Client: The target is the DUF4258 domain-containing protein from Turneriella parva: MDEKRFEFSGHAIRRMFEREISVNDVKQAVKANEVIAAYPDDKPLPSRLLFHRGKTGVTHVIAAFDAEHNSEIIISVYRPDPLLWDETLRQRK

The starting nanobody, numbered sequentially along its chain, is: QVQLQESGGGLVQAGGSLRLSCAASGSTSSINAAGWYRQAPGKQRELVAVIRDGLTSYADSVKGRFTISRDNAKNTVYLQMDSLRPEDTAVYYCNAPKFTPDGGSYWGQGTQVTVSS

Computed backbone of the complex, before any changes:
């Protein structure tokens, strides 16, 4: 079993703390890999927005895969705001 | 139930150091992350440092000056504050999220830090 590495930005760590999002929620979002948006022009690596519905609610994760180091870089983590997202929390209003 | 108690605040001259402690008591086995917030008069409370399973993160305004650490045997989280500046003056609060479906977190009562120029 090849173990994928995870690298959390300081921003992501603080957002996870403020929003009570666990490391496991983020790892499950990456494992399921339900991509709801792509950001091919992101620097230094292209990134993607992941959707995950877990026990504590829906989590959105912005991640970039670094193939050189076989690692997922977790850029941002948040709870989607229902004022900005539709009832599925997968599409912006 | 978990109770958090901060200590170590006080008055210090700019350039000085303080070490804050946050002791947890009660059903502490449910606590897996902790952080320090601060609130200066007239400002919103801000998260300044987080520790979780060895991962740490700091607000930009305190990076390189503040260090968060945890002693699991004592159920205590520390904030070492070096090179203090007058703008670090605030009430510092310890916080531990529950990470449960109901949400919420435990808060300490706060400890005053005052940095004089």
């Amino acid at each position: 079993m090849d173990e994928k590495r995870f690298e959390f930005s300081g921003h992501a760590i603080r957002r996870m703390f403020e929003r009570e999002i666990s490391v496991n929620d983020v790892k499950q979002a990456v494992k399921a890999n339900e991509v709801i948006a792509a950001y091919p022009d992101d620097k230094p690596l292209p990134s993607r927005l992941l959707f995950h519905r877990g026990k504590t609610g829906v989590t959105h994760v912005i991640a970039a895969f670094d193939a050189e180091h076989n690692s997922e870089i977790i850029i941002s983590v948040y709870r989607p705001d229902p004022l900005l997202w539709d009832e599925t929390l997968r599409q912006r209003k | 139930q978990v109770q958090l108690q901060e200590s170590g605040g006080g008055l210090v001259q700019a350039g000085g150091s303080l070490r804050l402690s946050c002791a947890a008591s009660g059903s502490t086995s449910s606590i897996n992350a902790a952080g320090w917030y601060r609130q200066a008069p007239g400002k919103q409370r801000e998260l300044v440092a987080v520790i979780r399973d060895g991962l740490t993160s700091y607000a930009d305004s305190v990076k390189g000056r503040f260090t968060i650490s945890r002693d699991n045997a004592k159920n205590t989280v520390y904030l070492q504050m070096d090179s203090l500046r007058p703008e670090d003056t605030a009430v510092y609060y310890c916080n531990a999220p529950k990470f449960t479906p109901d949400g919420g977190s435990y808060w300490g009562q706060g400890t005053q830090v005052t940095v004089s120029s």

Consultant: All structures and binding effects here are computed estimates, untested by experiment.

Client: Does A59R/G103P make the association less stable? Binder Ala59 in CDR2 grazes the target's Arg14, and Gly103 in CDR3 grazes its Glu20.

Consultant: Yes, it is predicted to be less stable, with no reliable pose. Arginine may repel Arg14, or proline may restrict the loop. The starting sequence remains the working design.

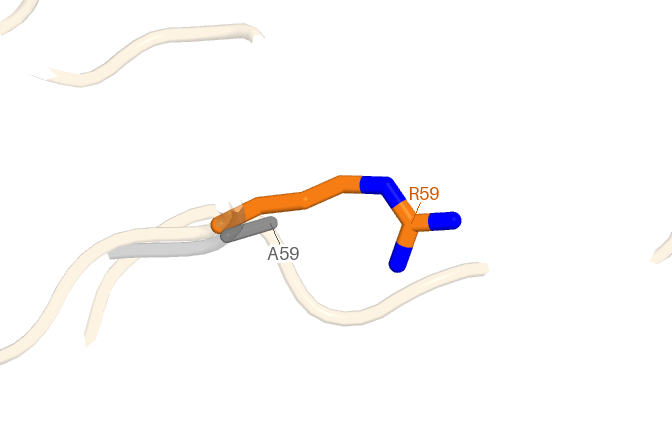
A59R, with no target residue close enough to draw; close-ups show old side chains in gray, new ones in orange and target residues in blue. In every panel, a dashed line is a polar contact in that particular model; some don't hold up in repeat predictions, and the text doesn't count them.

Client: Does G35E/T56S make the binder stick better? Its Gly35 in CDR1 lies just against the target's Phe17, and its Thr56 in CDR2 brushes Ile13.

Consultant: No, predicted binding is far worse, and the placement is uncertain. Glutamate plausibly crowds Phe17 where glycine left room, though the serine could contribute.

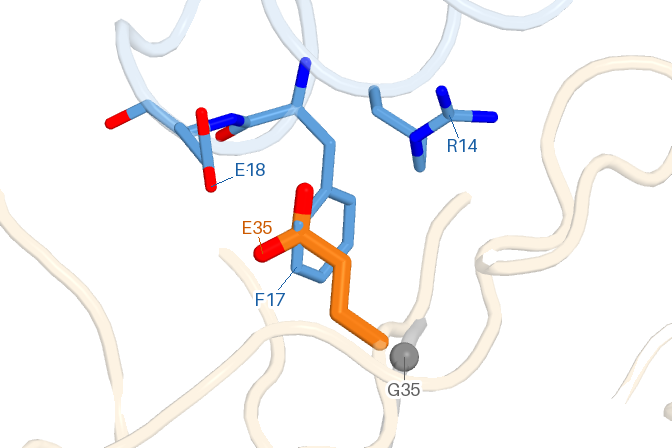
G35E, overlaid on the earlier pose, with target Arg14, Phe17 and Glu18.

Client: What consequence does A34K/Y58H have? Ala34 in CDR1 skims the target's Phe17, while the backbone of Tyr58 in CDR2 hydrogen-bonds to its Arg14.

Consultant: Predicted binding becomes stronger, making this the working design. Lys34 still only skims Phe17, and His58 keeps the backbone bond. Binder Leu55 now packs against target Phe8, which may help, but neither mutation's own contacts explain the gain.

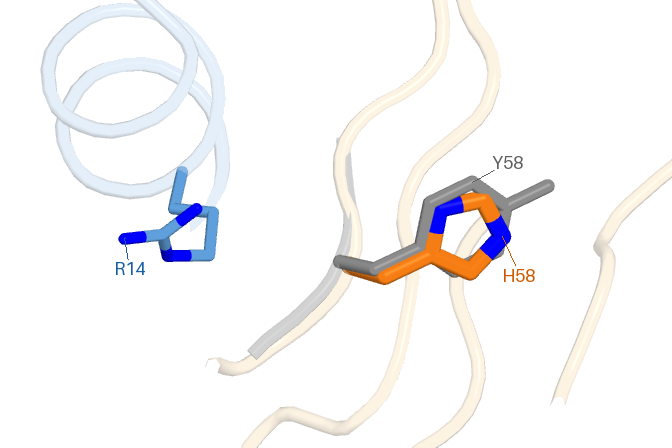
Y58H with target Arg14.

Client: Would G35I/T56D be preferred over the working design? These binder positions make only glancing contact with the target's Phe17 and Ile13, respectively.

Consultant: No, the working design is expected to bind far better, and the variant finds no dependable pose. Isoleucine suits an aromatic neighbor chemically, so the trouble may be space. Aspartate also puts a charge near the hydrophobic Ile13.

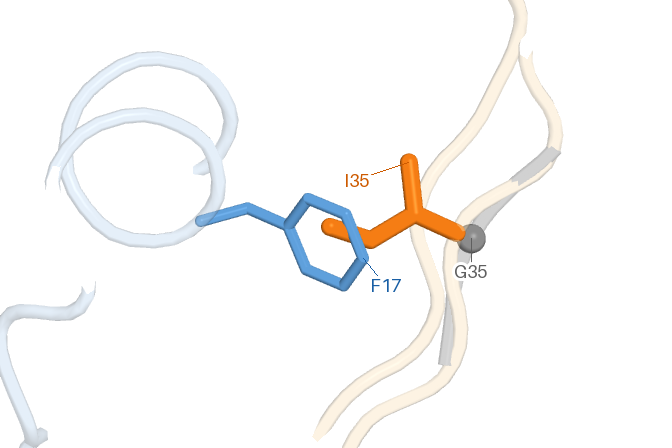
G35I, overlaid on the earlier pose, with target Phe17.

Client: Does L55V/F99L destabilize the complex? Leu55 in CDR2 rests on the target's Phe8, and Phe99 in CDR3 on its loop residues Glu20 and Ile21.

Consultant: Yes, the modelled association is much less stable, with no trustworthy pose. Both replacements stay hydrophobic but are smaller. Valine may fall short of Phe8, although its effect cannot be separated from the leucine's.

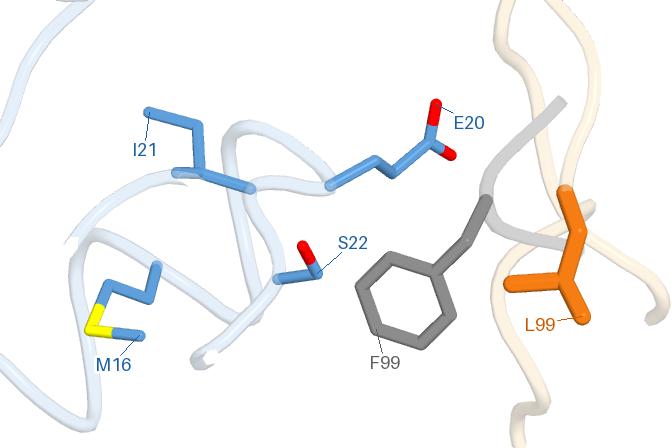
F99L with target Met16, Glu20, Ile21 and Ser22.

Client: Does N32I/F99S improve binding? Asn32 in CDR1 has no consistent target contact, while Phe99 covers the target's Glu20 and Ile21.

Consultant: No, computed binding is worse and the pose is unresolved. Serine gives up the ring's packing surface, but isoleucine could instead be disturbing CDR1, so the cause stays open.

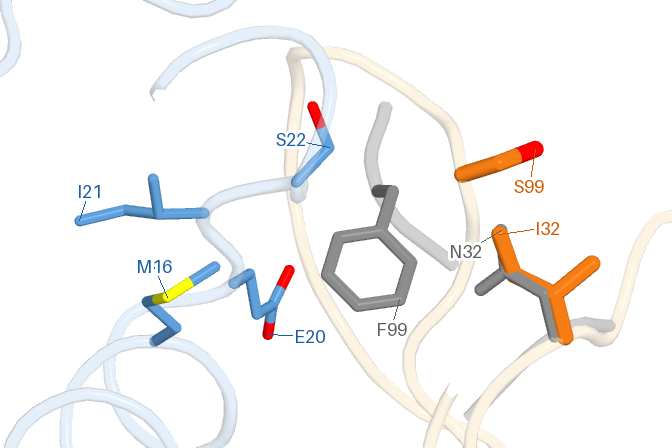
N32I/F99S, overlaid on the earlier pose, with target Met16, Glu20, Ile21 and Ser22.

Client: What does R52K/S105Y do to binding? Arg52 in CDR2 hydrogen-bonds to the backbone of target Ile21 and packs against Val23. Ser105 in CDR3 is at the edge of the target's Glu20.

Consultant: Predicted binding is about the same, so the working design stays. Lys52 trades arginine's contacts for packing on Met16, and Tyr105 reaches Phe17. Binder Asp53 now packs on Val23 and bonds to its backbone. Meanwhile, binder Leu47 loses Phe17 and Glu18, and Val50 loses Ile13. Gains and losses seem to cancel, suggesting that arginine's hydrogen bond is replaceable.

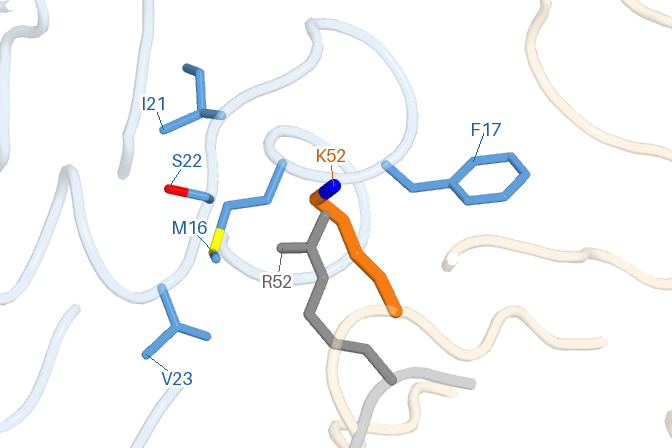
R52K with target Met16, Phe17, Ile21, Ser22 and Val23.

Client: Would G35E/T100Q engage the target better? Gly35 sits lightly against the target's Phe17, and Thr100 in CDR3 just reaches the target's Thr56.

Consultant: No, the predictions strongly favor the working design and give the variant no settled pose. Glu35 has now fared badly with two different partners, which points toward it as the cause.

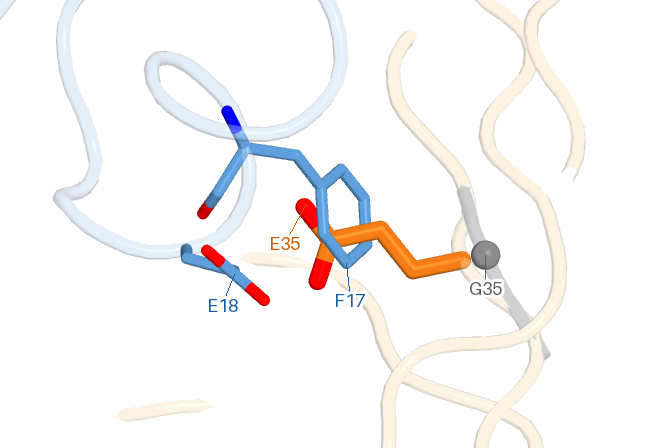
G35E, overlaid on the earlier pose, with target Phe17 and Glu18.

Client: Does V50L/G103K make the association less stable? Val50 in CDR2 packs against Ile13 and Phe17 on the target's helix, and Gly103 grazes its Glu20.

Consultant: Yes, predicted stability falls sharply, and no clear pose emerges. Leucine may be too long for the space against the helix. Lysine could in principle pair with Glu20, but the binder loop may need glycine's flexibility.

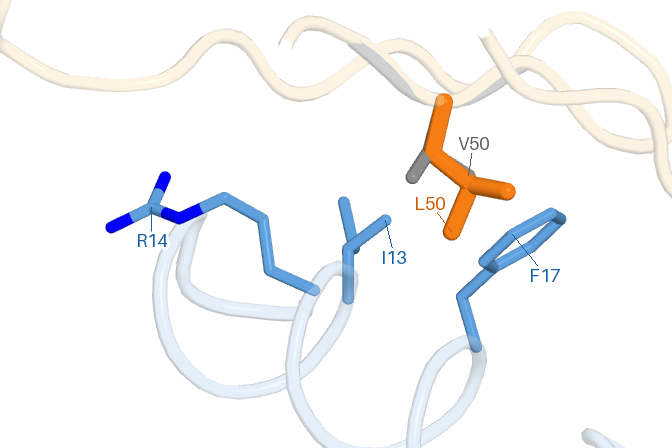
V50L, overlaid on the earlier pose, with target Ile13, Arg14 and Phe17.

Client: Does V50I/P97Y help the binder stick? Val50 contacts the target's Ile13 and Phe17, while Pro97 in CDR3 lies against Phe17 and Glu20.

Consultant: No, modelled binding is much worse, without a credible placement. Both mutations add bulk around Phe17, and removing proline may also loosen CDR3.

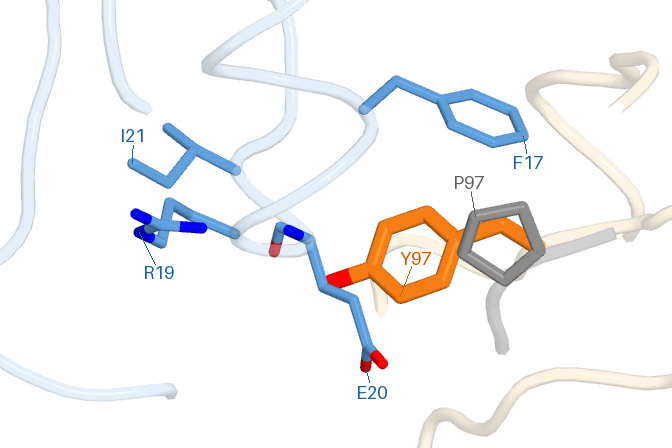
P97Y, overlaid on the earlier pose, with target Phe17, Arg19, Glu20 and Ile21.

Client: What is the effect of H58V/F99N? His58 bonds through its backbone to the target's Arg14, and Phe99 packs on its Glu20 and Ile21.

Consultant: Binding is predicted to be essentially unchanged, and the working design stays. Val58 keeps the bond, which needs no particular side chain. Asn99 has no lasting contact, so a ring there appears dispensable, unless the valine compensates. That cautions against blaming the earlier losses on position 99 alone.

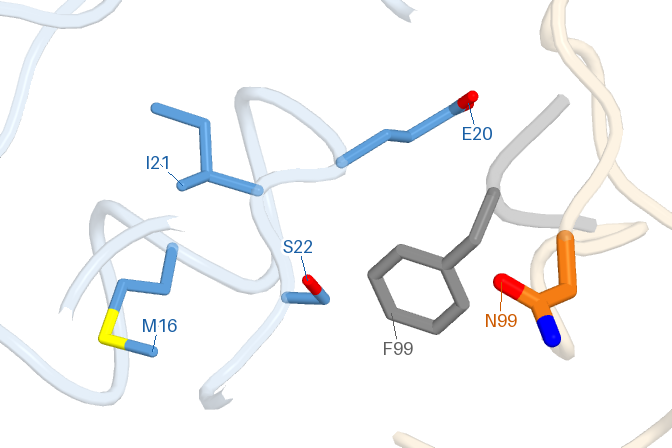
F99N with target Met16, Glu20, Ile21 and Ser22.

Client: Would R52L/F99Y be preferred? Arg52 bonds to the target's Ile21 backbone and leans on Val23, while Phe99 lies over its Glu20 and Ile21.

Consultant: Yes, it is predicted to bind far better and becomes the working design. Leu52 packs on Ile13 and Met16. Tyr99 keeps the earlier packing, adds Ser22 and makes a backbone hydrogen bond with Glu20. Binder Asp53 gains contact with Val23, while Val50 loses Ile13. Leucine probably suits this hydrophobic patch better than a charged side chain does, though the two mutations share the credit.

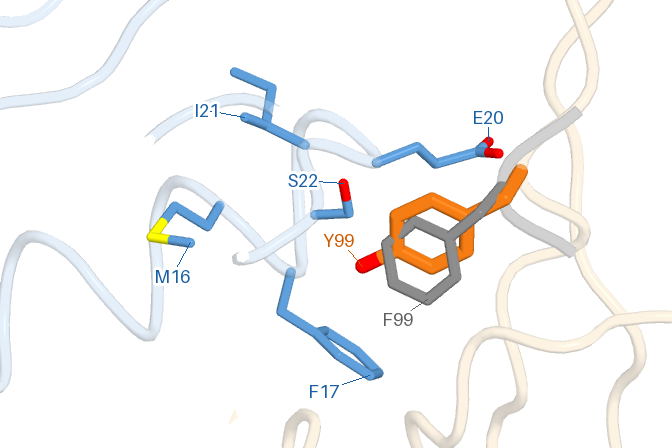
F99Y with target Met16, Phe17, Glu20, Ile21 and Ser22.

Client: Does G35F/T56A destabilize the association? Binder Gly35 and Thr56 only brush the target's Phe17 and Ile13, respectively.

Consultant: Yes, computed stability is far lower, and the pose is in doubt. Acidic, aliphatic and aromatic replacements for Gly35 have all fared badly. Each came with another mutation, but lack of room is the simplest shared explanation.

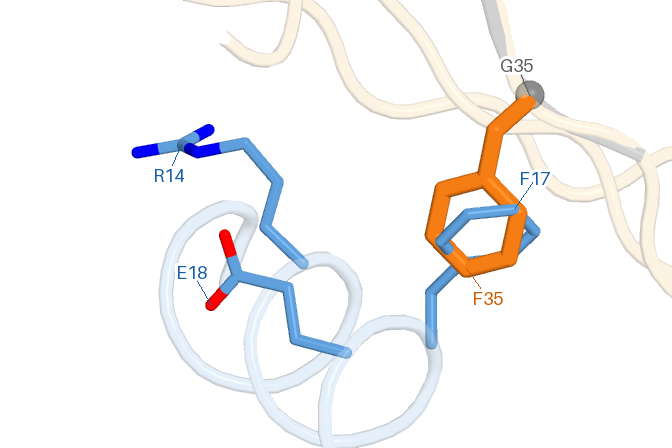
G35F, overlaid on the earlier pose, with target Arg14, Phe17 and Glu18.

Client: Does A33S/T56I make the binder stick better? Ala33 in CDR1 packs against the target's Phe17, and Thr56 has slight contact with its Ile13.

Consultant: Yes, predicted binding improves, and this is the new working design. Ser33 keeps the Phe17 contact, and Ile56 still only grazes Ile13. Binder Leu52 extends its packing to Phe17 and Val23, while Tyr99 loses its Glu20 backbone bond and Ile21 contact. Better seating of Leu52 may explain the gain, but neither mutation is isolated.

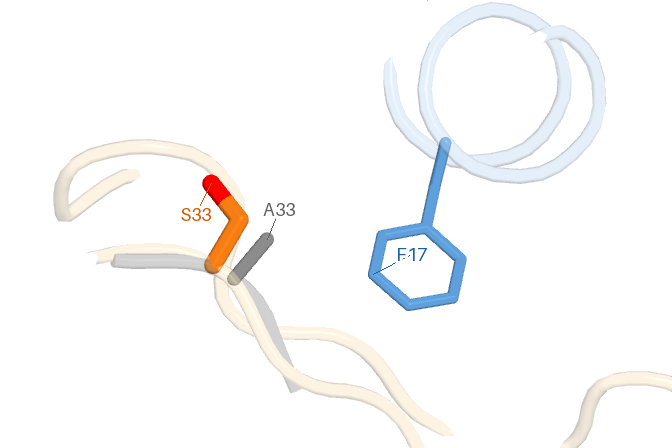
A33S with target Phe17.

Client: What consequence does S33M/V50I have? Ser33 rests on the target's Phe17, and Val50 now packs on its Arg14 and Phe17.

Consultant: Predicted binding becomes weaker, despite added contacts. Met33 spreads across Phe17, Glu20, Ile21 and Ser22, and Ile50 adds Ile13. Binder Leu55 reaches Val23, and Tyr99 bonds to Glu20 and Ser22. However, binder Ser57 loses its hydrogen bond to Arg14 and its packing on Gly10, and Leu47 loses Glu18. The larger side chains may push the binder out of its fit along the helix.

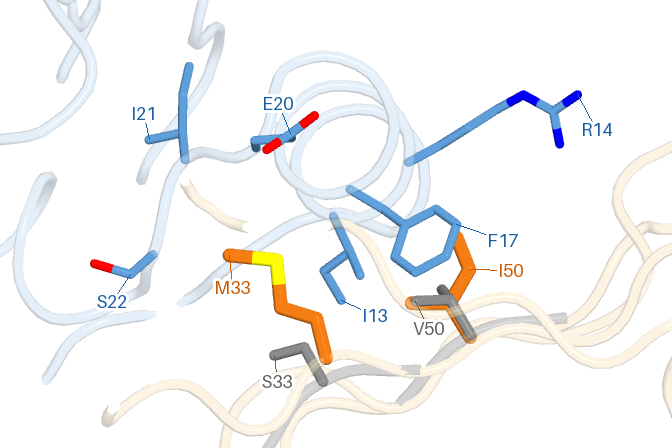
S33M/V50I with target Ile13, Arg14, Phe17, Glu20, Ile21 and Ser22.

Client: Would S33P/G104Y be preferred over the working design? Ser33 contacts the target's Phe17, and Gly104 in CDR3 bonds through its backbone to Glu20.

Consultant: No, the working design is expected to bind far better. Neither new residue holds a stable contact, and binder Leu52 loses Ile13 and Val23. Val50 swaps Arg14 for Ile13, Lys34 packs on Phe17, and Lys98 makes a backbone bond with Glu20, evidently without making up the loss. Proline and the loss of glycine may both reshape their loops.

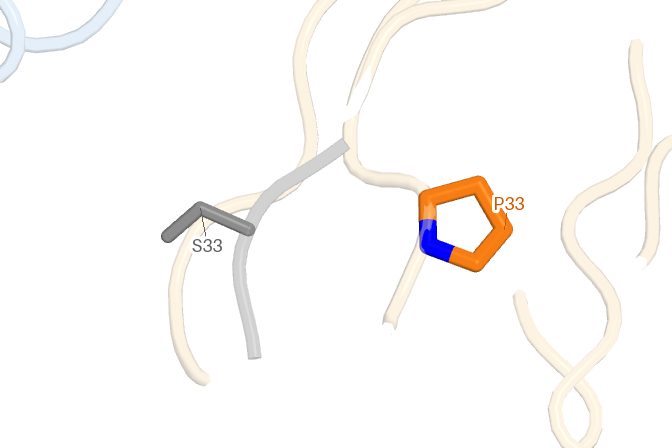
S33P, with the earlier binder overlaid on the new pose and no target residue close enough to draw.

Client: Which design comes out best overall?

Consultant: The one carrying A33S/A34K/R52L/T56I/Y58H/F99Y, which has a confidently modelled interface and is predicted to bind far better than the start: QVQLQESGGGLVQAGGSLRLSCAASGSTSSINSKGWYRQAPGKQRELVAVILDGLISHADSVKGRFTISRDNAKNTVYLQMDSLRPEDTAVYYCNAPKYTPDGGSYWGQGTQVTVSS

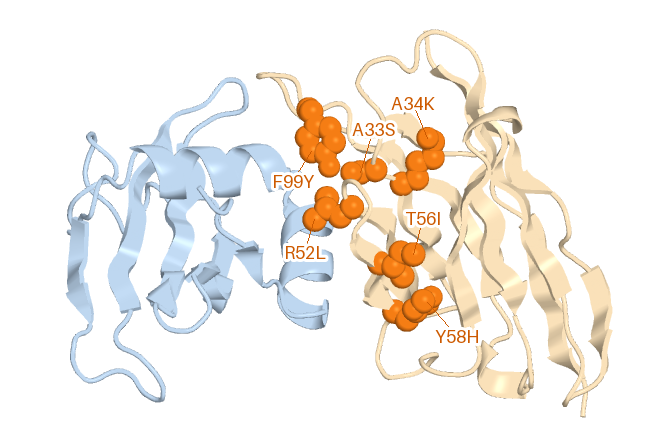
The final complex, with the target in pale blue, the binder in pale orange and side chains that differ from the start as orange spheres.

Client: What does this target want from a binder?

Consultant: The predictions favor a close fit around the target's Phe17, supplied by binder Ser33, Tyr37, Leu47, Val50, Leu52, Asn95 and Pro97. They favor a small residue at 33, glycine at 35 and valine at 50. Hydrophobic side chains suit CDR2, where Leu52 covers the target's Ile13, Met16, Phe17 and Val23, and Leu55 covers Phe8 and Ile13.

Polar contacts surround that core. Binder Ser57 bonds to Arg14 and the Gly10 backbone, and Asp53 to the Val23 backbone. The backbones of binder residues 58 and 104 hold Arg14 and Glu20, respectively. Tyrosine at 99 fits against the target's Glu20 and Ser22, though a ring may not be essential.

With the caveat that every mutation came in a pair, the predictions argue against extra bulk around Phe17, shortening Leu55, and replacing Pro97, Gly103 or Gly104. They favor preserving the fit along the helix over simply adding contacts.